Scientist: The starting design is an 83-residue minibinder against a PIN domain-containing protein from Collinsella.

Target: MYRLLLDTNVLLDFMVPERPESNAAVEVIRRCANGTDTGCVCAGSLKDAYYVACKYLGEQAARDFVRAFLDALNVIALDEATCRIAASSDEPDFEDAIIRATAENMRANLILTRDERAYERSAVRAITPQRFVDLFC

Starting binder: MSSPFDFAGLTDDELRRRVEDVLGSDPSDPGNILRAAAIALAIGDAARRDRFLELLLEQIAPEQQRELREFVDATLARRARRR

The predicted pose of the binder on its target:
């Protein structure tokens, strides 16, 4: 059992079958939904995934997937303390700094992302969903 | 009057259409089946959830129905342990 922080693209990969990493995202969400792993997502990532999904799928389907994610995943609020940590971080990109701070605060085992290099400075290791599936499924 | 954004006010025909939309162009694809199942499992009303799942089972091949039932059972068991 792993404590996983999923970035926005993992959610989108789940919702949109045509995306190249969709199959790996499906397996990750399956494991989170049935309790094999503990899946977490920042509230901001959920919001961003919803907004993008509306353009691909329409608002009703995007809303249905948000409900599914709320059921399958733990949604982590963004608070002032996390923003202050991110603002003082050495991460060049502020959104990445927020993800890093969140992962460290929740003591995630892994960040699941398409862009492992974005989190090279993080204490929490980042890997792709496909690599997670290859190593642990 | 129910919101169009929830399942409480949907007729069986409207639920069937939602299931078909999520299964997409390939109802045999395990990913599409899981997407549909995940949406169903998030329905708060047990009767509507069970009806959506019933409609989903009718639209997938018999060999995939067992796998779906196992996933649903495991997910509901996880919820029972959390609650």

How does it sit?

Colleague: Its third helix lies against a mostly helical surface, with Arg35 reaching the target's Phe14, Pro17, Ser22 and Phe65. The binder's first two helices approach target residues Gln60, Asp64 and Arg67, while its fifth meets target Ala33, Asn34 and Asp71. All structures and outcomes here are computed predictions, untested by experiment.

Scientist: What does Arg18Tyr do to the binder?

Colleague: It is predicted to diminish binding sharply. Arg18, in the second helix, hydrogen-bonds to the target's Gln60 and forms a salt bridge with its Asp64. Tyrosine lacks that charge and flexibility, which may be why the candidate has no reliable placement.

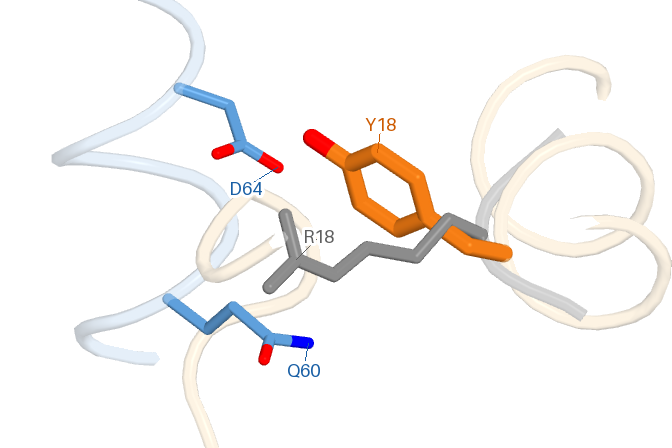
Arg18Tyr near target Gln60 and Asp64, with the old side chain gray, the new one orange and target residues blue. These views use one predicted model apiece and draw its polar contacts as dashes; the text goes by what most predictions agree on, which may be fewer bonds.

Scientist: And Leu41Lys with Ala42Tyr?

Colleague: The pair is predicted to diminish binding greatly. In the third helix, Leu41 grazes the target's Asp71 and Ala42 rests against its Arg67. A large ring might crowd that spot, but the pose becomes uncertain and neither change is isolated.

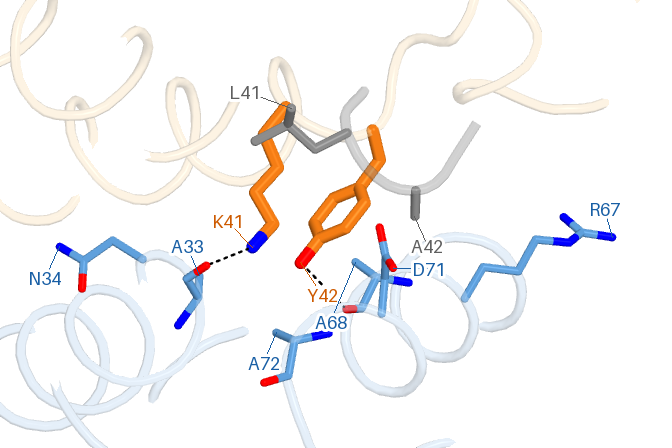
Leu41Lys and Ala42Tyr near target Arg67, Ala68 and Asp71.

Scientist: What about Arg79Glu?

Colleague: That is predicted to diminish binding severely. Arg79, in the fifth helix, forms a salt bridge with the target's Asp71. Glutamate probably turns attraction into repulsion, and no dependable pose emerges.

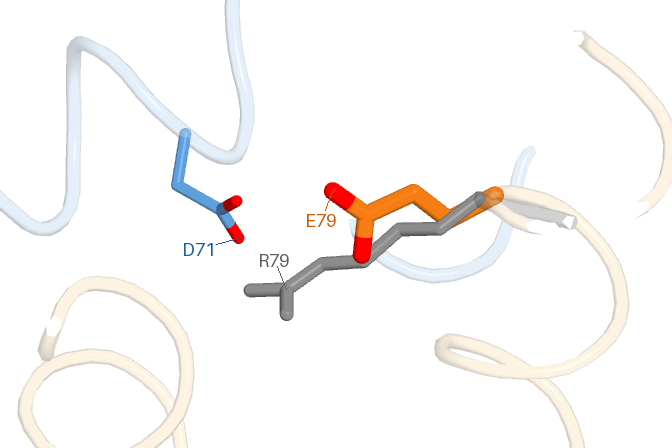
Arg79Glu beside target Asp71.

Scientist: How do Asn32Asp, Leu41Gln and Ala42Asn fare together?

Colleague: They are predicted to diminish binding steeply. The original third-helix residues skim the target's Pro17 and Asp71 and lean on its Arg67, respectively. Polar groups can be costly to bury, but without a trustworthy pose the cause is unclear.

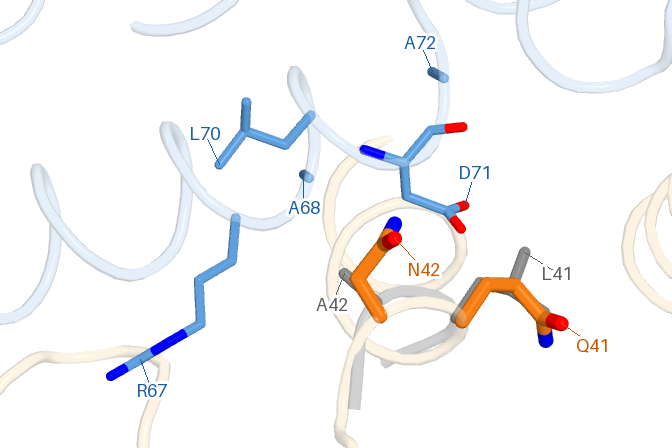
Ala42Asn and Leu41Gln near target Arg67, Ala68 and Asp71.

Scientist: Next, Asp6Asn, Arg35His and Arg82Met?

Colleague: These are predicted to diminish binding heavily, leaving the placement unresolved. The binder's Asp6 and Arg82 contribute little contact, whereas Arg35 hydrogen-bonds to the target's Phe14 backbone and Ser22 while lying against its Phe14, Pro17 and Phe65. Histidine's shorter reach is the likeliest explanation, though not an isolated one.

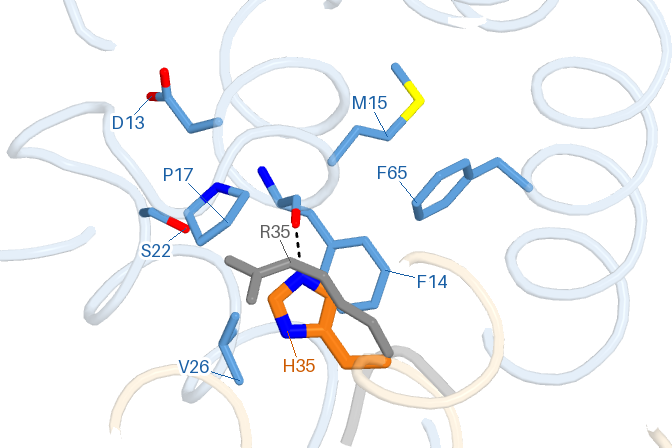
Arg35His among target Phe14, Pro17, Ser22 and Phe65.

Scientist: What of Arg18Ser, Ile39Tyr and Leu41His?

Colleague: This candidate is predicted to diminish binding drastically, with no settled pose. Serine is too short to replace Arg18's contacts, and tyrosine may not fit where the third helix's Ile39 nestles against target Asp64 and Phe65. The binder's Leu41 is only marginally engaged.

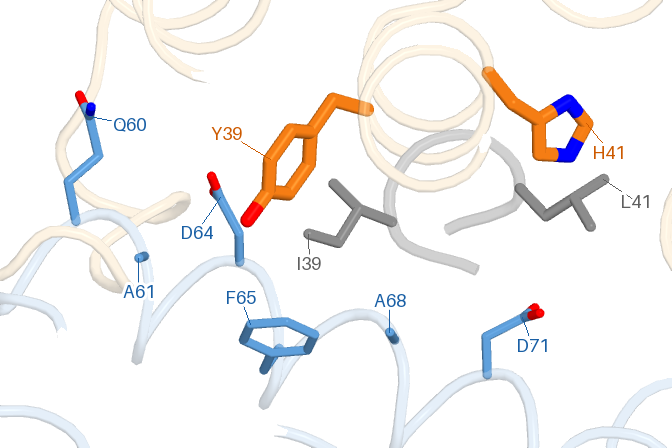
Leu41His and Ile39Tyr near target Asp64, Phe65 and Asp71.

Scientist: And Phe5Asp, Arg18Thr and Ile39Tyr?

Colleague: The trio is predicted to diminish binding markedly, and its placement is uncertain. Phe5, in the first helix, lies against the target's Glu59 and makes a backbone hydrogen bond with its Arg67. Aspartate could repel that glutamate, but the other changes also disturb established contacts.

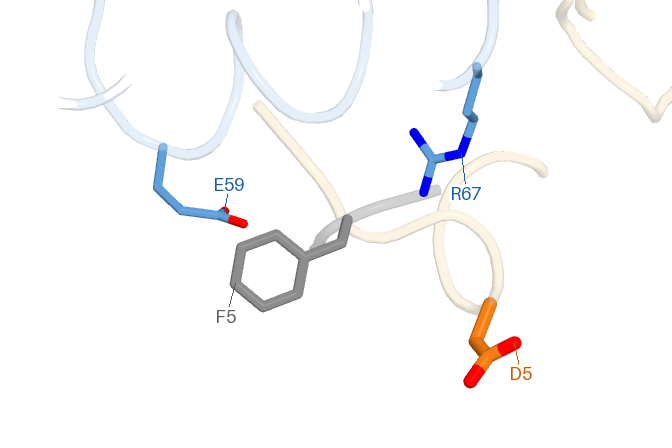
Phe5Asp near target Glu59 and Arg67.

Scientist: What happens with Arg35Lys, Leu41Ala and Phe71Leu?

Colleague: They are predicted to diminish binding substantially, without a credible pose. Lysine keeps the charge but lacks arginine's broad hydrogen-bonding head. Leucine also offers less surface than the fifth helix's Phe71, which covers target Arg30, Ala33 and Asn34. Either could matter more than trimming the peripheral Leu41.

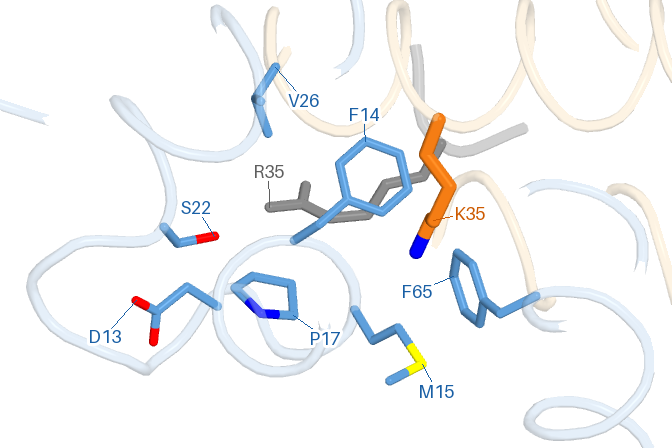
Arg35Lys among target Phe14, Pro17, Ser22 and Phe65.

Scientist: How about Phe7Tyr with Asp13Ala?

Colleague: This pair is predicted to boost binding and becomes the baseline. In the first helix, Phe7 only brushes target Asp64 and Arg67, while Tyr7 settles against Asp64 and hydrogen-bonds to it. The added hydroxyl is a plausible cause, since binder position 13 has no consistent contact either way, but both changes carry forward.

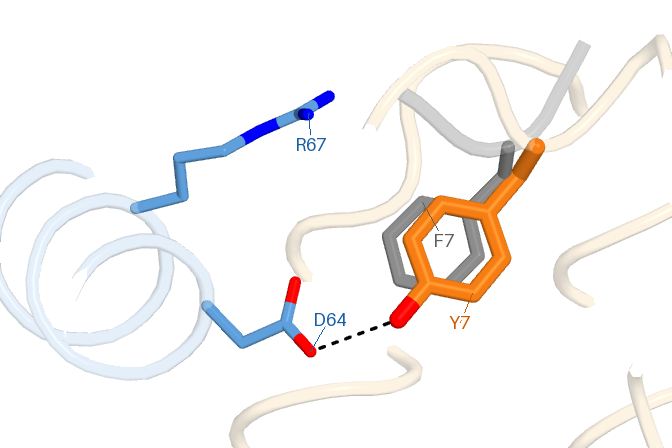
Phe7Tyr beside target Asp64 and Arg67.

Scientist: And Ala42Leu with Ala74Gly?

Colleague: Together they are predicted to diminish binding sharply, leaving no clear placement. Leucine may crowd the target's Arg67. Glycine could also loosen the fifth helix, where Ala74 lightly touches target Asn34.

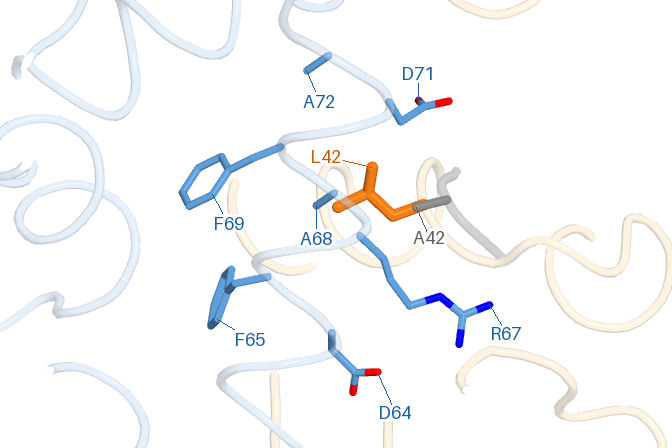
Ala42Leu near target Arg67, Ala68 and Asp71.

Scientist: What does Ser3Asp do?

Colleague: It is predicted to leave binding about the same, so it is not kept. Ser3, in the first helix, has no regular partner, while aspartate forms a salt bridge with the target's Arg67. Perhaps that pairing barely repays the cost of displacing water.

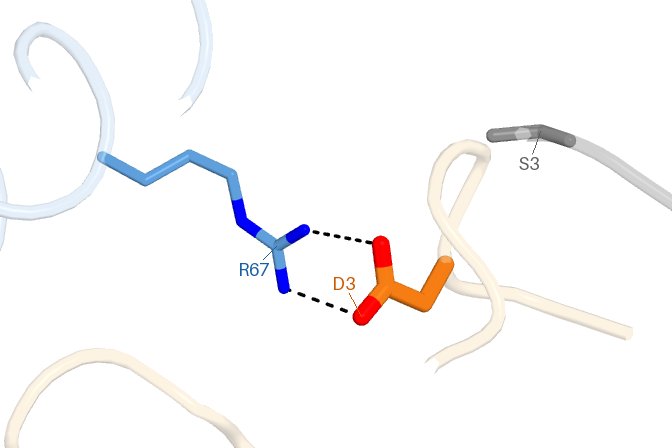
Ser3Asp beside target Arg67.

Scientist: And Leu41Ala with Phe71Gly?

Colleague: That combination is predicted to diminish binding greatly. Ala41 still grazes the target's Asp71, but Gly71 loses the ring's contacts with target Arg30, Ala33 and Asn34. The binder's Arg78 also slips off target Asn34 and Gly35, although its Ala74 moves against Asn34. The missing ring seems the likelier cause.

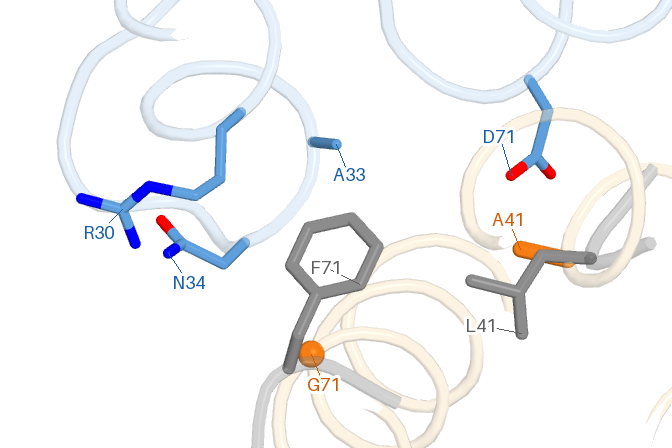
Phe71Gly and Leu41Ala near target Arg30, Ala33, Asn34 and Asp71.

Scientist: What about Pro4Asp, Thr75Gln and Arg79Lys?

Colleague: The three are predicted to boost binding, and they join the baseline. Asp4 pairs with the target's Arg67 where proline had no lasting contact, and Lys79 preserves the salt bridge to target Asp71. Gln75 touches target Ala33 more lightly than threonine does. The binder's Leu34 gains target Phe14, while its Phe71 and Arg78 each lose a contact. No single change can take the credit.

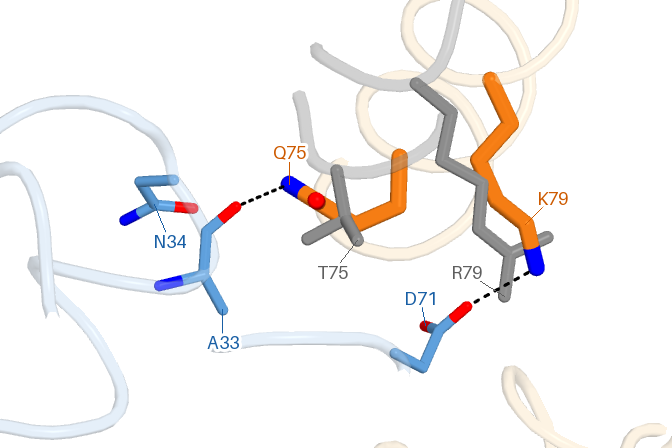
Thr75Gln and Arg79Lys near target Ala33, Asn34 and Asp71.

Scientist: How do Arg18Gln, Ala38Trp and Lys79Tyr do?

Colleague: They are predicted to diminish binding severely, with an indeterminate pose. Arg18 now only rests against the target's Gln60. Tryptophan may overfill the space where the third helix's Ala38 skims target Phe14 and Ala68, and tyrosine cannot form Lys79's salt bridge.

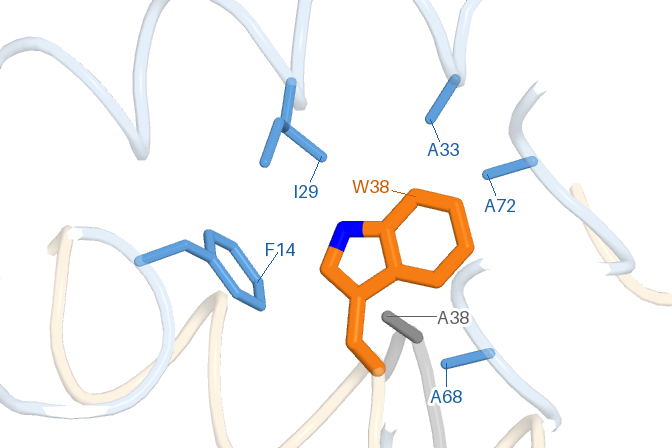
Ala38Trp near target Phe14, Ala68 and Ala72.

Scientist: And Leu34His?

Colleague: It is predicted to diminish binding. Leu34, in the third helix, lies against target Phe14, Val26 and Arg30, and histidine keeps only the last two. Binder residues 38, 71 and 75 gain contacts, but apparently not enough to offset a polar ring on this largely hydrophobic patch.

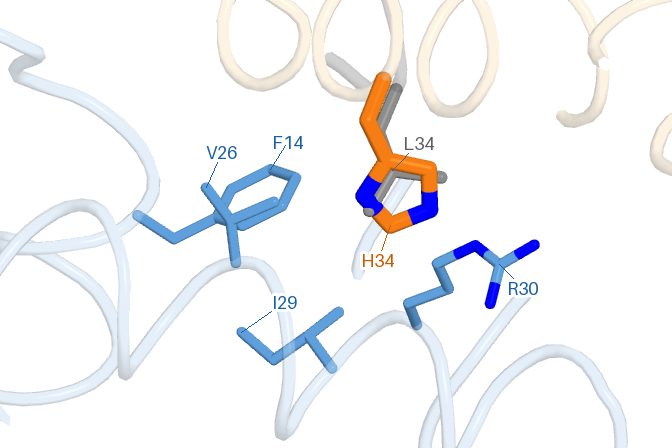
Leu34His among target Phe14, Val26 and Arg30.

Scientist: What does Ala38Leu do?

Colleague: This change is predicted to boost binding and enters the baseline. Where alanine hardly reaches the target, leucine fits against its Phe14 and Ala72. It probably fills a hydrophobic gap, and here no other change shares the credit.

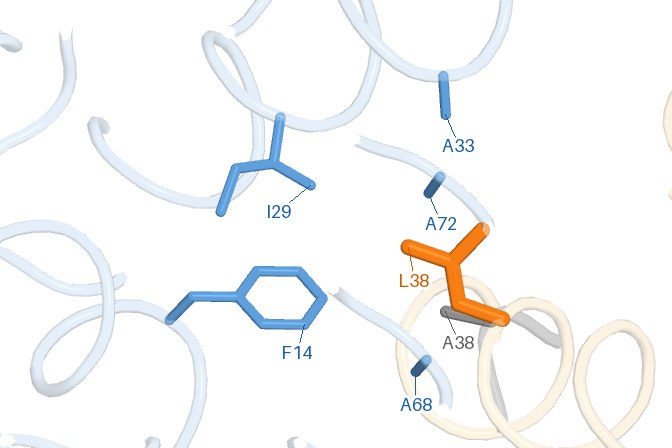
Ala38Leu near target Phe14, Ala68 and Ala72.

Scientist: And Arg18Phe, Leu34Thr and Glu63Asp?

Colleague: The set is predicted to diminish binding heavily. Phe18 gives up the target's Gln60 and only brushes its Asp64. Thr34 meets target Val26 and hydrogen-bonds to Arg30 but loses Phe14, while binder position 63 stays uninvolved. The binder's Tyr7 and Leu38 also lose packing, which suggests a poorer fit despite gains along the fifth helix.

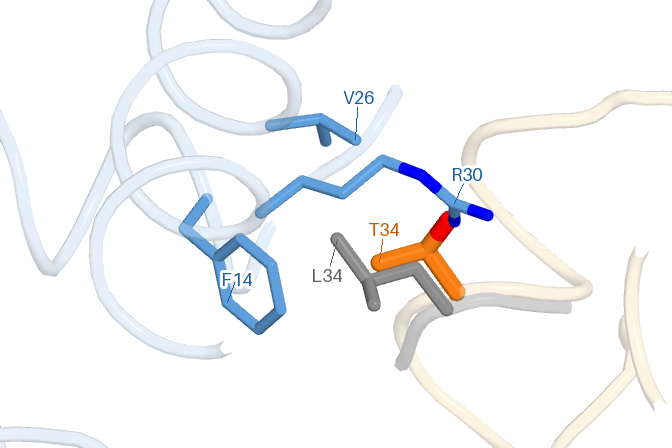
Leu34Thr near target Phe14, Val26 and Arg30.

Scientist: What about Ser3Ile, Tyr7His and Ala42Arg?

Colleague: They are predicted to diminish binding steeply. His7 loses tyrosine's hold on target Asp64. Arg42 keeps alanine's contacts with target Arg67 and Asp71, but the binder's Leu38 leaves target Phe14 and Ala72, and its Phe71 leaves Ala33, perhaps pushed away by the added bulk. Ile3 gains a backbone hydrogen bond with target Gln60, and Asp4 regains a lapsed salt bridge, apparently without compensating.

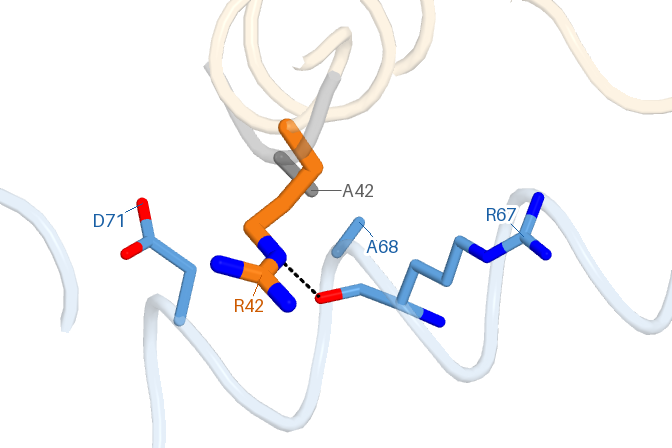
Ala42Arg near target Arg67, Ala68 and Asp71.

Scientist: And Arg78Gln?

Colleague: Binding is predicted to stay essentially unchanged, so the baseline stands. Glutamine loses arginine's hydrogen bond to the target's Ala33 backbone, while the binder's Ser3 gains a backbone hydrogen bond with target Arg67. The lost bond may be dispensable, or simply offset.

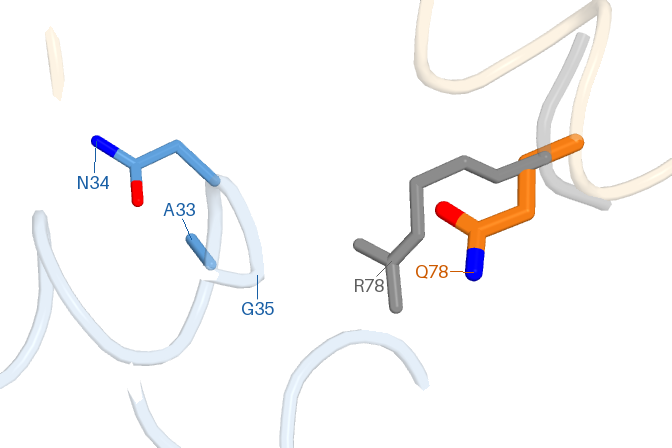
Arg78Gln near target Ala33, Asn34 and Gly35.

Scientist: Which design comes out best overall?

Colleague: The one carrying Pro4Asp, Phe7Tyr, Asp13Ala, Ala38Leu, Thr75Gln and Arg79Lys. It is predicted to boost binding greatly over the start, with a confidently modelled interface.

Final binder: MSSDFDYAGLTDAELRRRVEDVLGSDPSDPGNILRAALIALAIGDAARRDRFLELLLEQIAPEQQRELREFVDAQLARKARRR

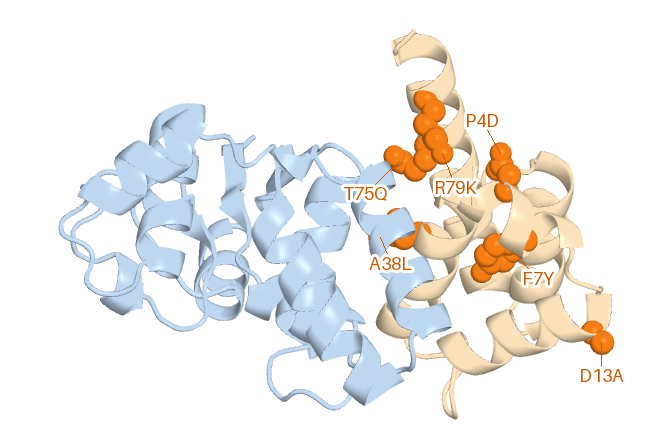
The whole final complex, with the target pale blue, the binder pale orange and side chains that differ from the start as orange spheres.

Scientist: So what does this target want from a binder?

Colleague: The predictions favor leucines at binder positions 34 and 38 around the target's Phe14, with Arg35 hydrogen-bonding to that residue's backbone and to Ser22. They favor Tyr7 and Ile39 against target Asp64, Arg18 beside target Gln60, and a positive charge at 79 facing target Asp71. The binder's Phe71 covers target Ala33 and Asn34, while Gln75 and the replaceable Arg78 hydrogen-bond to the Ala33 backbone.

The clearest things to avoid are tyrosine at binder position 18, histidine at 34 and a negative charge at 79. Enlarging Ala42 or Ile39, replacing Arg35 and shrinking Phe71 also look unfavorable, though those changes only appear in combinations. An extra salt bridge at the edge need not improve predicted binding, whereas filling the hydrophobic gap beside the target's Phe14 does.